Researcher: What is the target?

Modeller: A STAS-like domain-containing protein from Bacillales, possibly just one domain of it. The site spans strands, neighbouring helices and nearby loops.

Researcher: The target sequence is: MDGRLLIVKDEVDSISFNRDGDVIFDLIFSAFKRNEKVIVSFEDIYAVNTSFVNSAFIELLEFFSFEEIMKNLKFINSTKQINSTIIKRFKTEVAEKEKLQTT

The starting binder, a nanobody, is: EVQLVESGGGLVQPGGSLRLSCAASGRTSSIYGMAWFRQAPGQEREFVAGIVGSGGITLYADSVRGRFTNSRDNSKNTLYLQMNSLRAEDTAVYYCAADTDESGFFIEEPEGYDYWGQGTLVTVSS

Folding the sequences together gives this model.
């Protein structure tokens, strides 16, 4: 399986705002639409906030199932803080979406 | 099902070299990624090196970068770890791991790998 490497520090000047995450989201979304997997590198980045994580990654749940995202999105060069923030946000959002399903 | 068998461990002097091999068998066409982890006595299991996809992305822990070379021979379903300039702190049991279900987000975390070898001991001692 081939993956496209996306180095966050090369794509955005900061990671403080939702618009920074939107840049990353657009790149991932475009790759997913072409059936490409994405490997995201947090080289030289040691922490993220929930605003960035929400706009960059969690918004993918509006367009793709969690299973599709897990299969096609991977992270490298991260820290415990970054990993914790990402997984907590995904788990929370998936649980909220499952709670709203009534079938 | 995938089976992983490590080989090549042993006793080596500081500054020496050693090559580890991990032979994969079974449903090897389902392997998305492979990695080496190590565990010293009293320590947590630590990422050493990994290869993701068809071999296009190779990762190294900072502690081994420049000294270790990770490579995969897809035709033989074998992962190699060439370890050069070995130090006492490299002493550990080295484990080969494979990801076959693509369910993990974090390549450097052991939880992303569903198959593991039994380990091979590397001792660096004068």
């Amino acid at each position: 399986m081939d993956g496209r490497l996306l180095i966050v520090k090369d794509e955005v000047d900061s990671i403080s705002f939702n618009r920074d995450g939107d840049v990353i989201f657009d790149l991932i979304f475009s790759a997913f639409k072409r059936n490409e997997k994405v490997i995201v590198s947090f080289e030289d980045i040691y922490a993220v906030n929930t605003s960035f994580v929400n706009s960059a990654f969690i918004e993918l749940l509006e367009f793709f199932s969690f299973e599709e995202i897990m299969k096609n999105l991977k992270f490298i060069n991260s820290t415990k803080q970054i990993n914790s923030t990402i997984i907590k946000r995904f788990k929370t959002e998936v649980a909220e979406k499952e709670k709203l399903q009534t079938t | 099902e995938v089976q992983l068998v490590e080989s090549g461990g042993g006793l080596v002097q500081p500054g020496g070299s050693l090559r580890l091999s991990c032979a994969a068998s079974g449903r090897t066409s389902s392997i998305y990624g492979m990695a080496w982890f190590r565990q010293a006595p009293g320590q947590e299991r630590e990422f050493v090196a990994g290869i993701v996809g068809s071999g296009g992305i190779t990762l190294y822990a900072d502690s081994v970068r420049g000294r270790f070379t990770n490579s995969r021979d897809n035709s033989k379903n074998t992962l190699y770890l060439q370890m050069n300039s070995l130090r006492a702190e490299d002493t550990a049991v080295y484990y080969c791991a494979a990801d076959t279900d693509e369910s993990g987000f974090f390549i450097e975390e052991p939880e992303g790998y569903d198959y593991w070898g039994q380990g091979t001991l590397v001792t660096v001692s004068s």

Modeller: Numbering runs sequentially along each chain, not by an antibody scheme. All structures and binding changes here are computed, not measured.

Researcher: Does E102L, in the binder's CDR3, enhance affinity over the start?

Modeller: The start has no reliable pose, so E102 has no assignable contacts. Predicted affinity is diminished. The leucine variant is also unplaced, leaving no structural explanation.

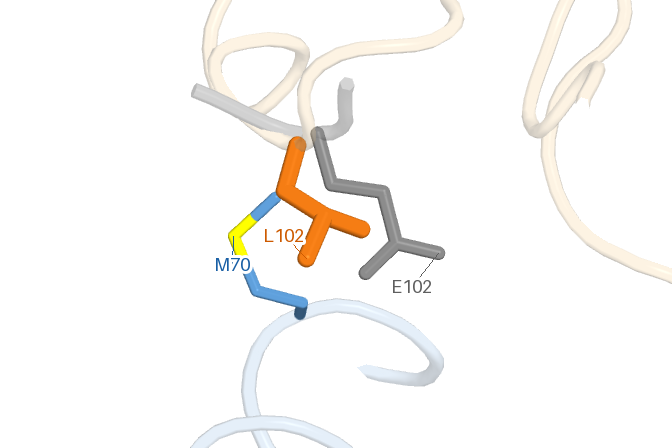
E102L near target M70, with the old binder overlaid on the new pose, the old side chain gray, the new one orange and target residues blue. Throughout, dashed lines are the polar contacts of just the one model drawn; a bond that most other predictions lack is treated as absent in the text.

Researcher: Would S103P with F105Y, both in CDR3, mature affinity?

Modeller: Neither original residue has dependable contacts. The pair erodes predicted affinity. The pose stays uncertain, and neither mutation can be singled out.

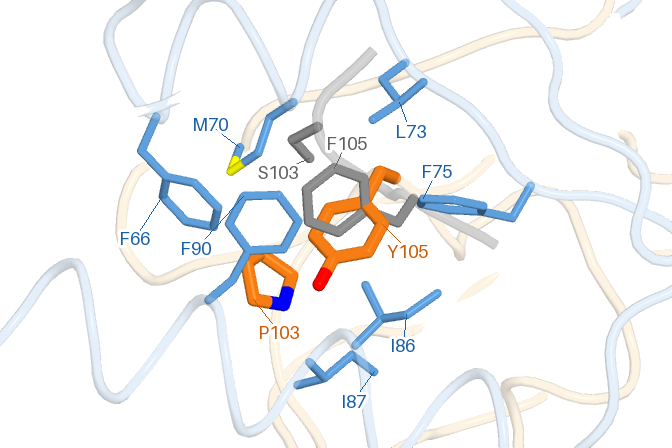
S103P and F105Y with target F66, M70, L73, F75 and F90.

Researcher: Could I107V, also in CDR3, give a tighter hold?

Modeller: I107 has no known partner either. The predicted hold is far tighter, making this the best design so far. A credible pose appears, with V107 against target I76 and its backbone hydrogen-bonded to that of target F75. Valine is shorter but still suits extended strands, so it may let CDR3 settle alongside the target's strand.

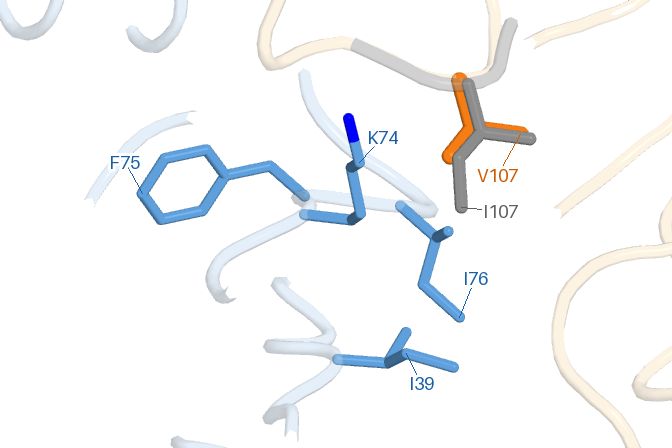
I107V with target I39, K74, F75 and I76.

Researcher: How does adding S103G and E108N affect recognition?

Modeller: S103 only grazes target M70 and K74, while E108 hydrogen-bonds to the backbone of target N77 and S78. Predicted recognition improves greatly, and both mutations carry forward. G103's backbone hydrogen-bonds to K74, and N108 bonds to the S78 backbone and target N83. Glycine may allow a closer approach, but this candidate cannot separate the two effects.

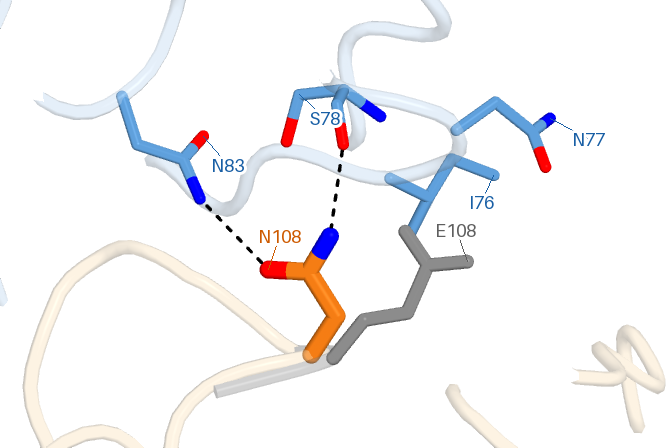
E108N with target I76, N77, S78 and N83.

Researcher: True or false: with S54N, in CDR2, the nanobody binds less well than the best design so far.

Modeller: S54 hydrogen-bonds to target D2. False; it is predicted to bind about as well, and serine stays. N54 bonds to the backbone of target M1 instead, apparently an even trade at the chain's end.

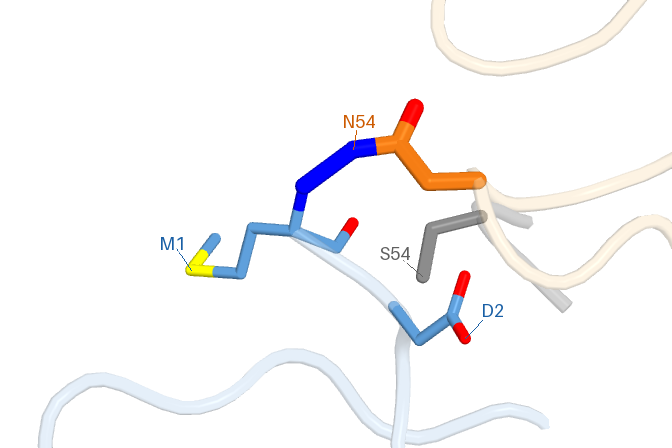
S54N with target M1 and D2.

Researcher: Does G104S show enhanced affinity?

Modeller: G104 in CDR3 hydrogen-bonds to target K74 through its backbone. Predicted affinity is sharply diminished. S104 keeps that bond, so the contacts don't explain the loss. The loop may need a bend that glycine adopts more easily.

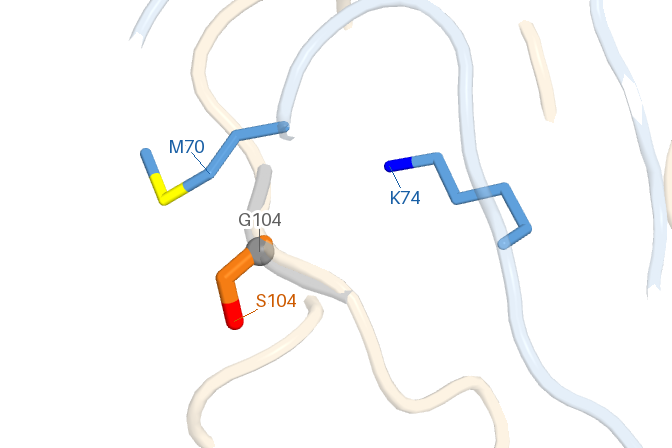
G104S with target M70 and K74.

Researcher: Would Y32W, in CDR1, be an affinity-maturing mutation?

Modeller: Y32 rests against target K37 and I39. Predicted affinity stays flat, so tyrosine remains. W32 keeps those contacts and also reaches target K74, suggesting room for a larger ring but little reward for it.

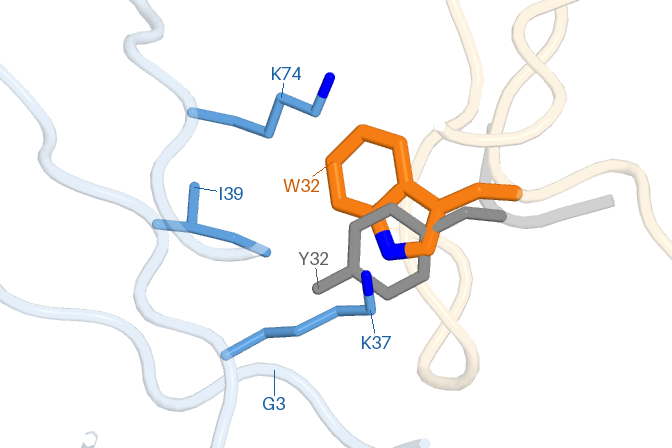
Y32W with target G3, K37, I39 and K74.

Researcher: Could I57F together with F106Y tighten the hold?

Modeller: I57 in CDR2 touches target L5, and F106 in CDR3 nestles against target F75, N83, I86 and I87. The predicted hold is far looser, and there is no longer a reliable pose. A hydroxyl might suit that largely hydrophobic patch poorly, or the ring at 57 might crowd its neighbours; either mutation could be responsible.

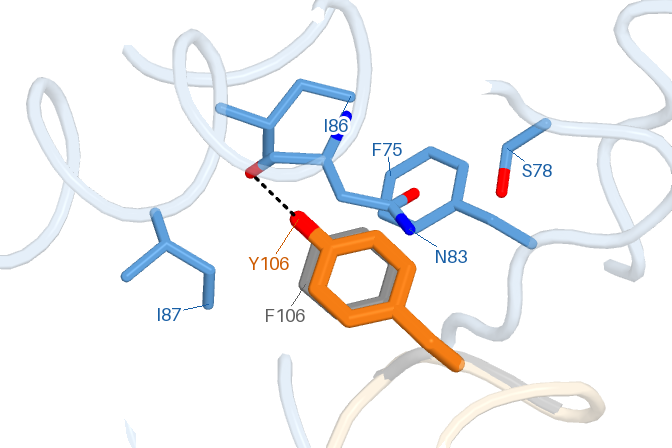
F106Y with target F75, S78, N83, I86 and I87.

Researcher: What does the reversion N108E do to recognition?

Modeller: N108 hydrogen-bonds to target S78 and N83. Predicted recognition is essentially the same, and asparagine stays. E108 bonds to the target N77 backbone, while binder D101 gains a salt bridge with target K71. Since this candidate retains G103, the earlier joint gain probably comes mainly from S103G.

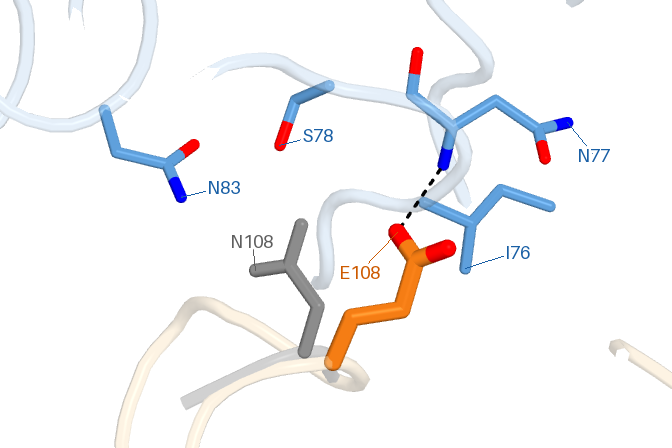
N108E with target I76, N77, S78 and N83.

Researcher: True or false: F105L leaves the nanobody binding less well.

Modeller: F105 sits among target F66, I69, M70, L73, F75, I87 and F90, and pairs its backbone with F75. False; predicted binding is about equal, and phenylalanine is kept. L105 preserves the pairing and all that packing except I87, though binder G103 loses its bond to target K74. Leucine seems to fill this hydrophobic pocket adequately.

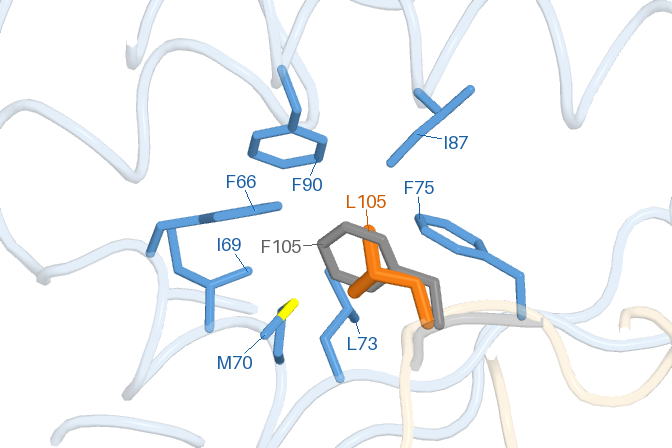
F105L with target F66, I69, M70, L73, F75, I87 and F90.

Researcher: Does D101G enhance affinity?

Modeller: D101 in CDR3 forms a salt bridge with target K37. Predicted affinity is enhanced, and this becomes the best design so far. G101 merely brushes target K71, so new contacts don't account for the gain. Exposed salt bridges often contribute little, and glycine may ease strain in the loop.

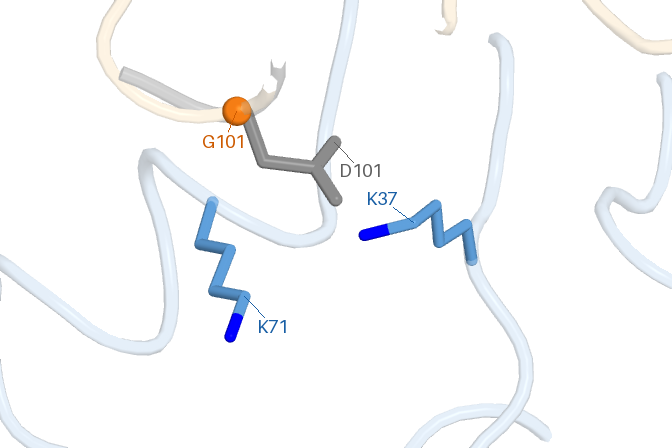
D101G with target K37 and K71.

Researcher: Would G103L mature affinity?

Modeller: G103 makes its backbone hydrogen bond to target K74. The mutation severely erodes predicted affinity. L103 retains the bond, so the cost may lie in crowding or in a backbone shape that disfavors side chains.

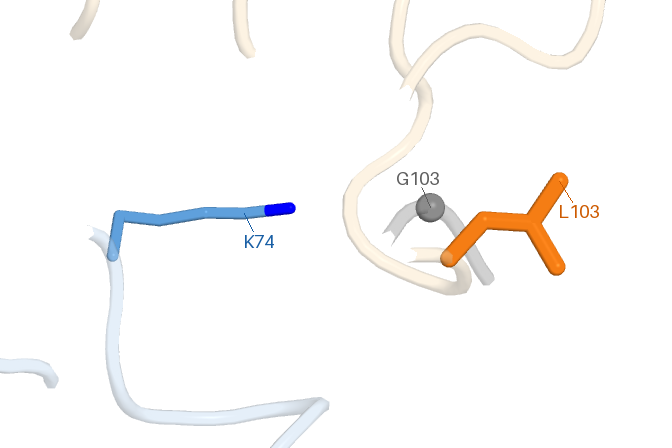
G103L with target K74.

Researcher: Could I57W give a tighter hold?

Modeller: I57 lies against target L5. The predicted hold is looser. W57 touches target G3 and I39 as well as L5, but wider contact need not mean better fit; the bulky ring may sit awkwardly there.

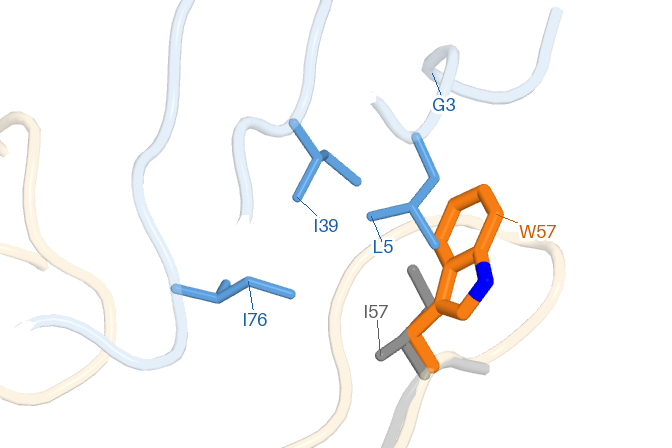
I57W with target G3, L5, I39 and I76.

Researcher: How do V52Y and V107Q together affect recognition?

Modeller: V52 in CDR2 packs against target I39, while V107 contacts target I76 and pairs with the F75 backbone. Predicted recognition suffers badly. Y52 scarcely reaches I39. Q107 keeps valine's contacts and adds target K74, but binder N108 loses its bond to target N83, and binder E109 its packing there. Larger, more polar side chains may shift the loops, though neither mutation is isolated.

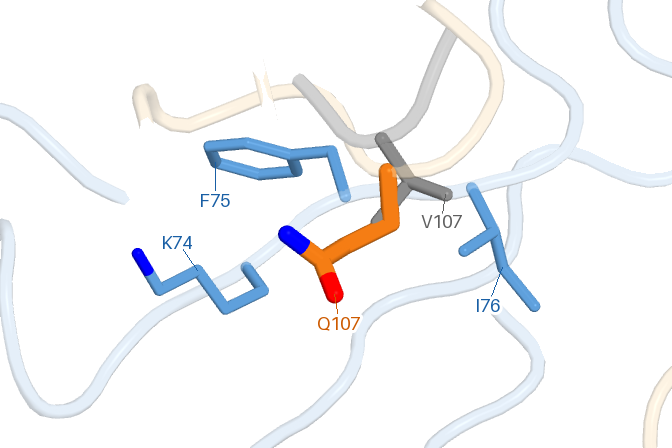
V107Q with target K74, F75 and I76.

Researcher: True or false: with F106T, the nanobody no longer binds as well.

Modeller: F106 covers target F75, N83, I86 and I87. True, it is predicted to bind far less well. T106 touches only N83, and binder F105 loses contact with target L73 and I87. Threonine is probably too small and polar for this patch, and the neighbouring packing appears to loosen with it.

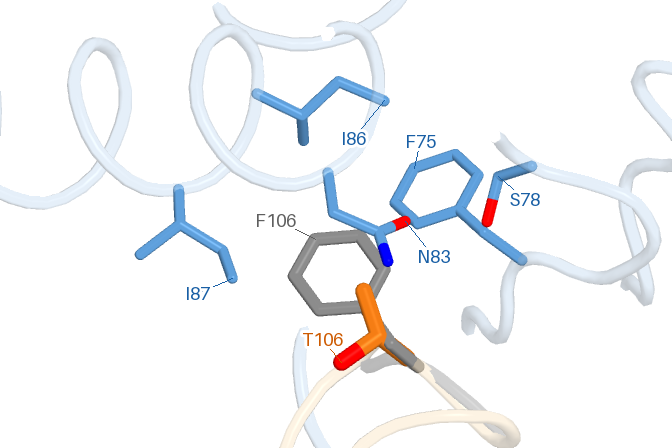
F106T with target F75, S78, N83, I86 and I87.

Researcher: Does G103D show enhanced affinity?

Modeller: G103's contact is again the backbone bond to target K74. Predicted affinity is greatly diminished. D103 loses that bond and only skims target M70 and K74, while binder Y32 comes away from target I39. Even a charge complementary to lysine does not help. With serine and leucine also faring worse than glycine, having any side chain here looks costly.

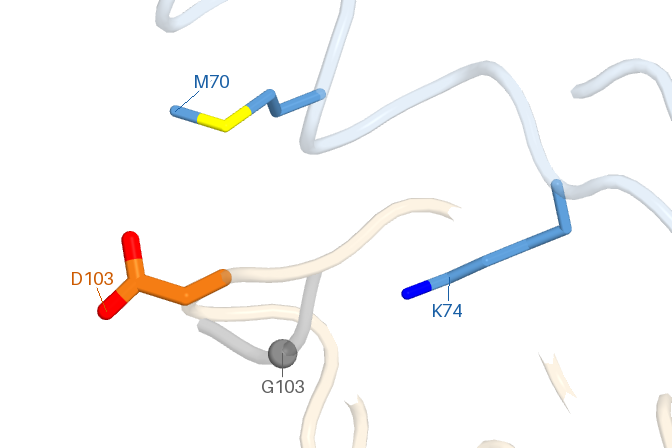
G103D with target M70 and K74.

Researcher: Would F106W be affinity-maturing?

Modeller: F106 occupies the patch beside target F75, I86 and I87. Predicted affinity erodes steeply, and the binder can no longer be placed with confidence. Tryptophan may be too large where threonine seems too small, pointing to a close fit around phenylalanine.

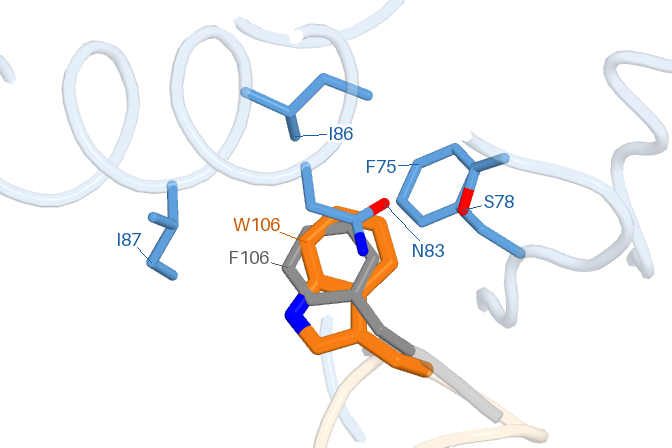
F106W with target F75, S78, N83, I86 and I87.

Researcher: Which design is best overall?

Modeller: The one carrying D101G, S103G, I107V and E108N. It has a confidently modelled interface and is predicted to bind far better than the start. Its sequence is: EVQLVESGGGLVQPGGSLRLSCAASGRTSSIYGMAWFRQAPGQEREFVAGIVGSGGITLYADSVRGRFTNSRDNSKNTLYLQMNSLRAEDTAVYYCAADTGEGGFFVNEPEGYDYWGQGTLVTVSS

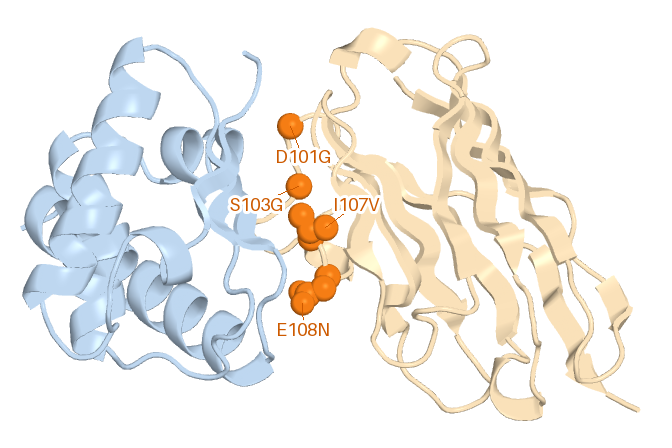
The final complex, with the target pale blue, the binder pale orange and side chains that differ from the start as orange spheres.

Researcher: So what does this target want from a binder?

Modeller: The predictions favor a CDR3 lying along the target's strand, with binder F105 and V107 pairing their backbones with target F75. Position 105 takes phenylalanine or leucine in the hydrophobic pocket, 106 prefers phenylalanine against target F75, I86 and I87, and 107 prefers valine to isoleucine beside target I76. Glycine is favored at 103 and 104, whose backbones bond to target K74, and over aspartate at 101.

Around that core, binder D99 forms a salt bridge with target K74, and binder N108 and E109 hydrogen-bond to target N83. Binder Y32 and V52 cover target I39, binder I57 meets target L5, and binder L59 meets target I76. Positions 32, 54 and 108 tolerate the similar substitutions tried.

The predictions argue against side chains at 103 or 104, a much smaller or larger residue at 106, and tryptophan at 57. Throughout, they favor a close fit over simply touching more of the target.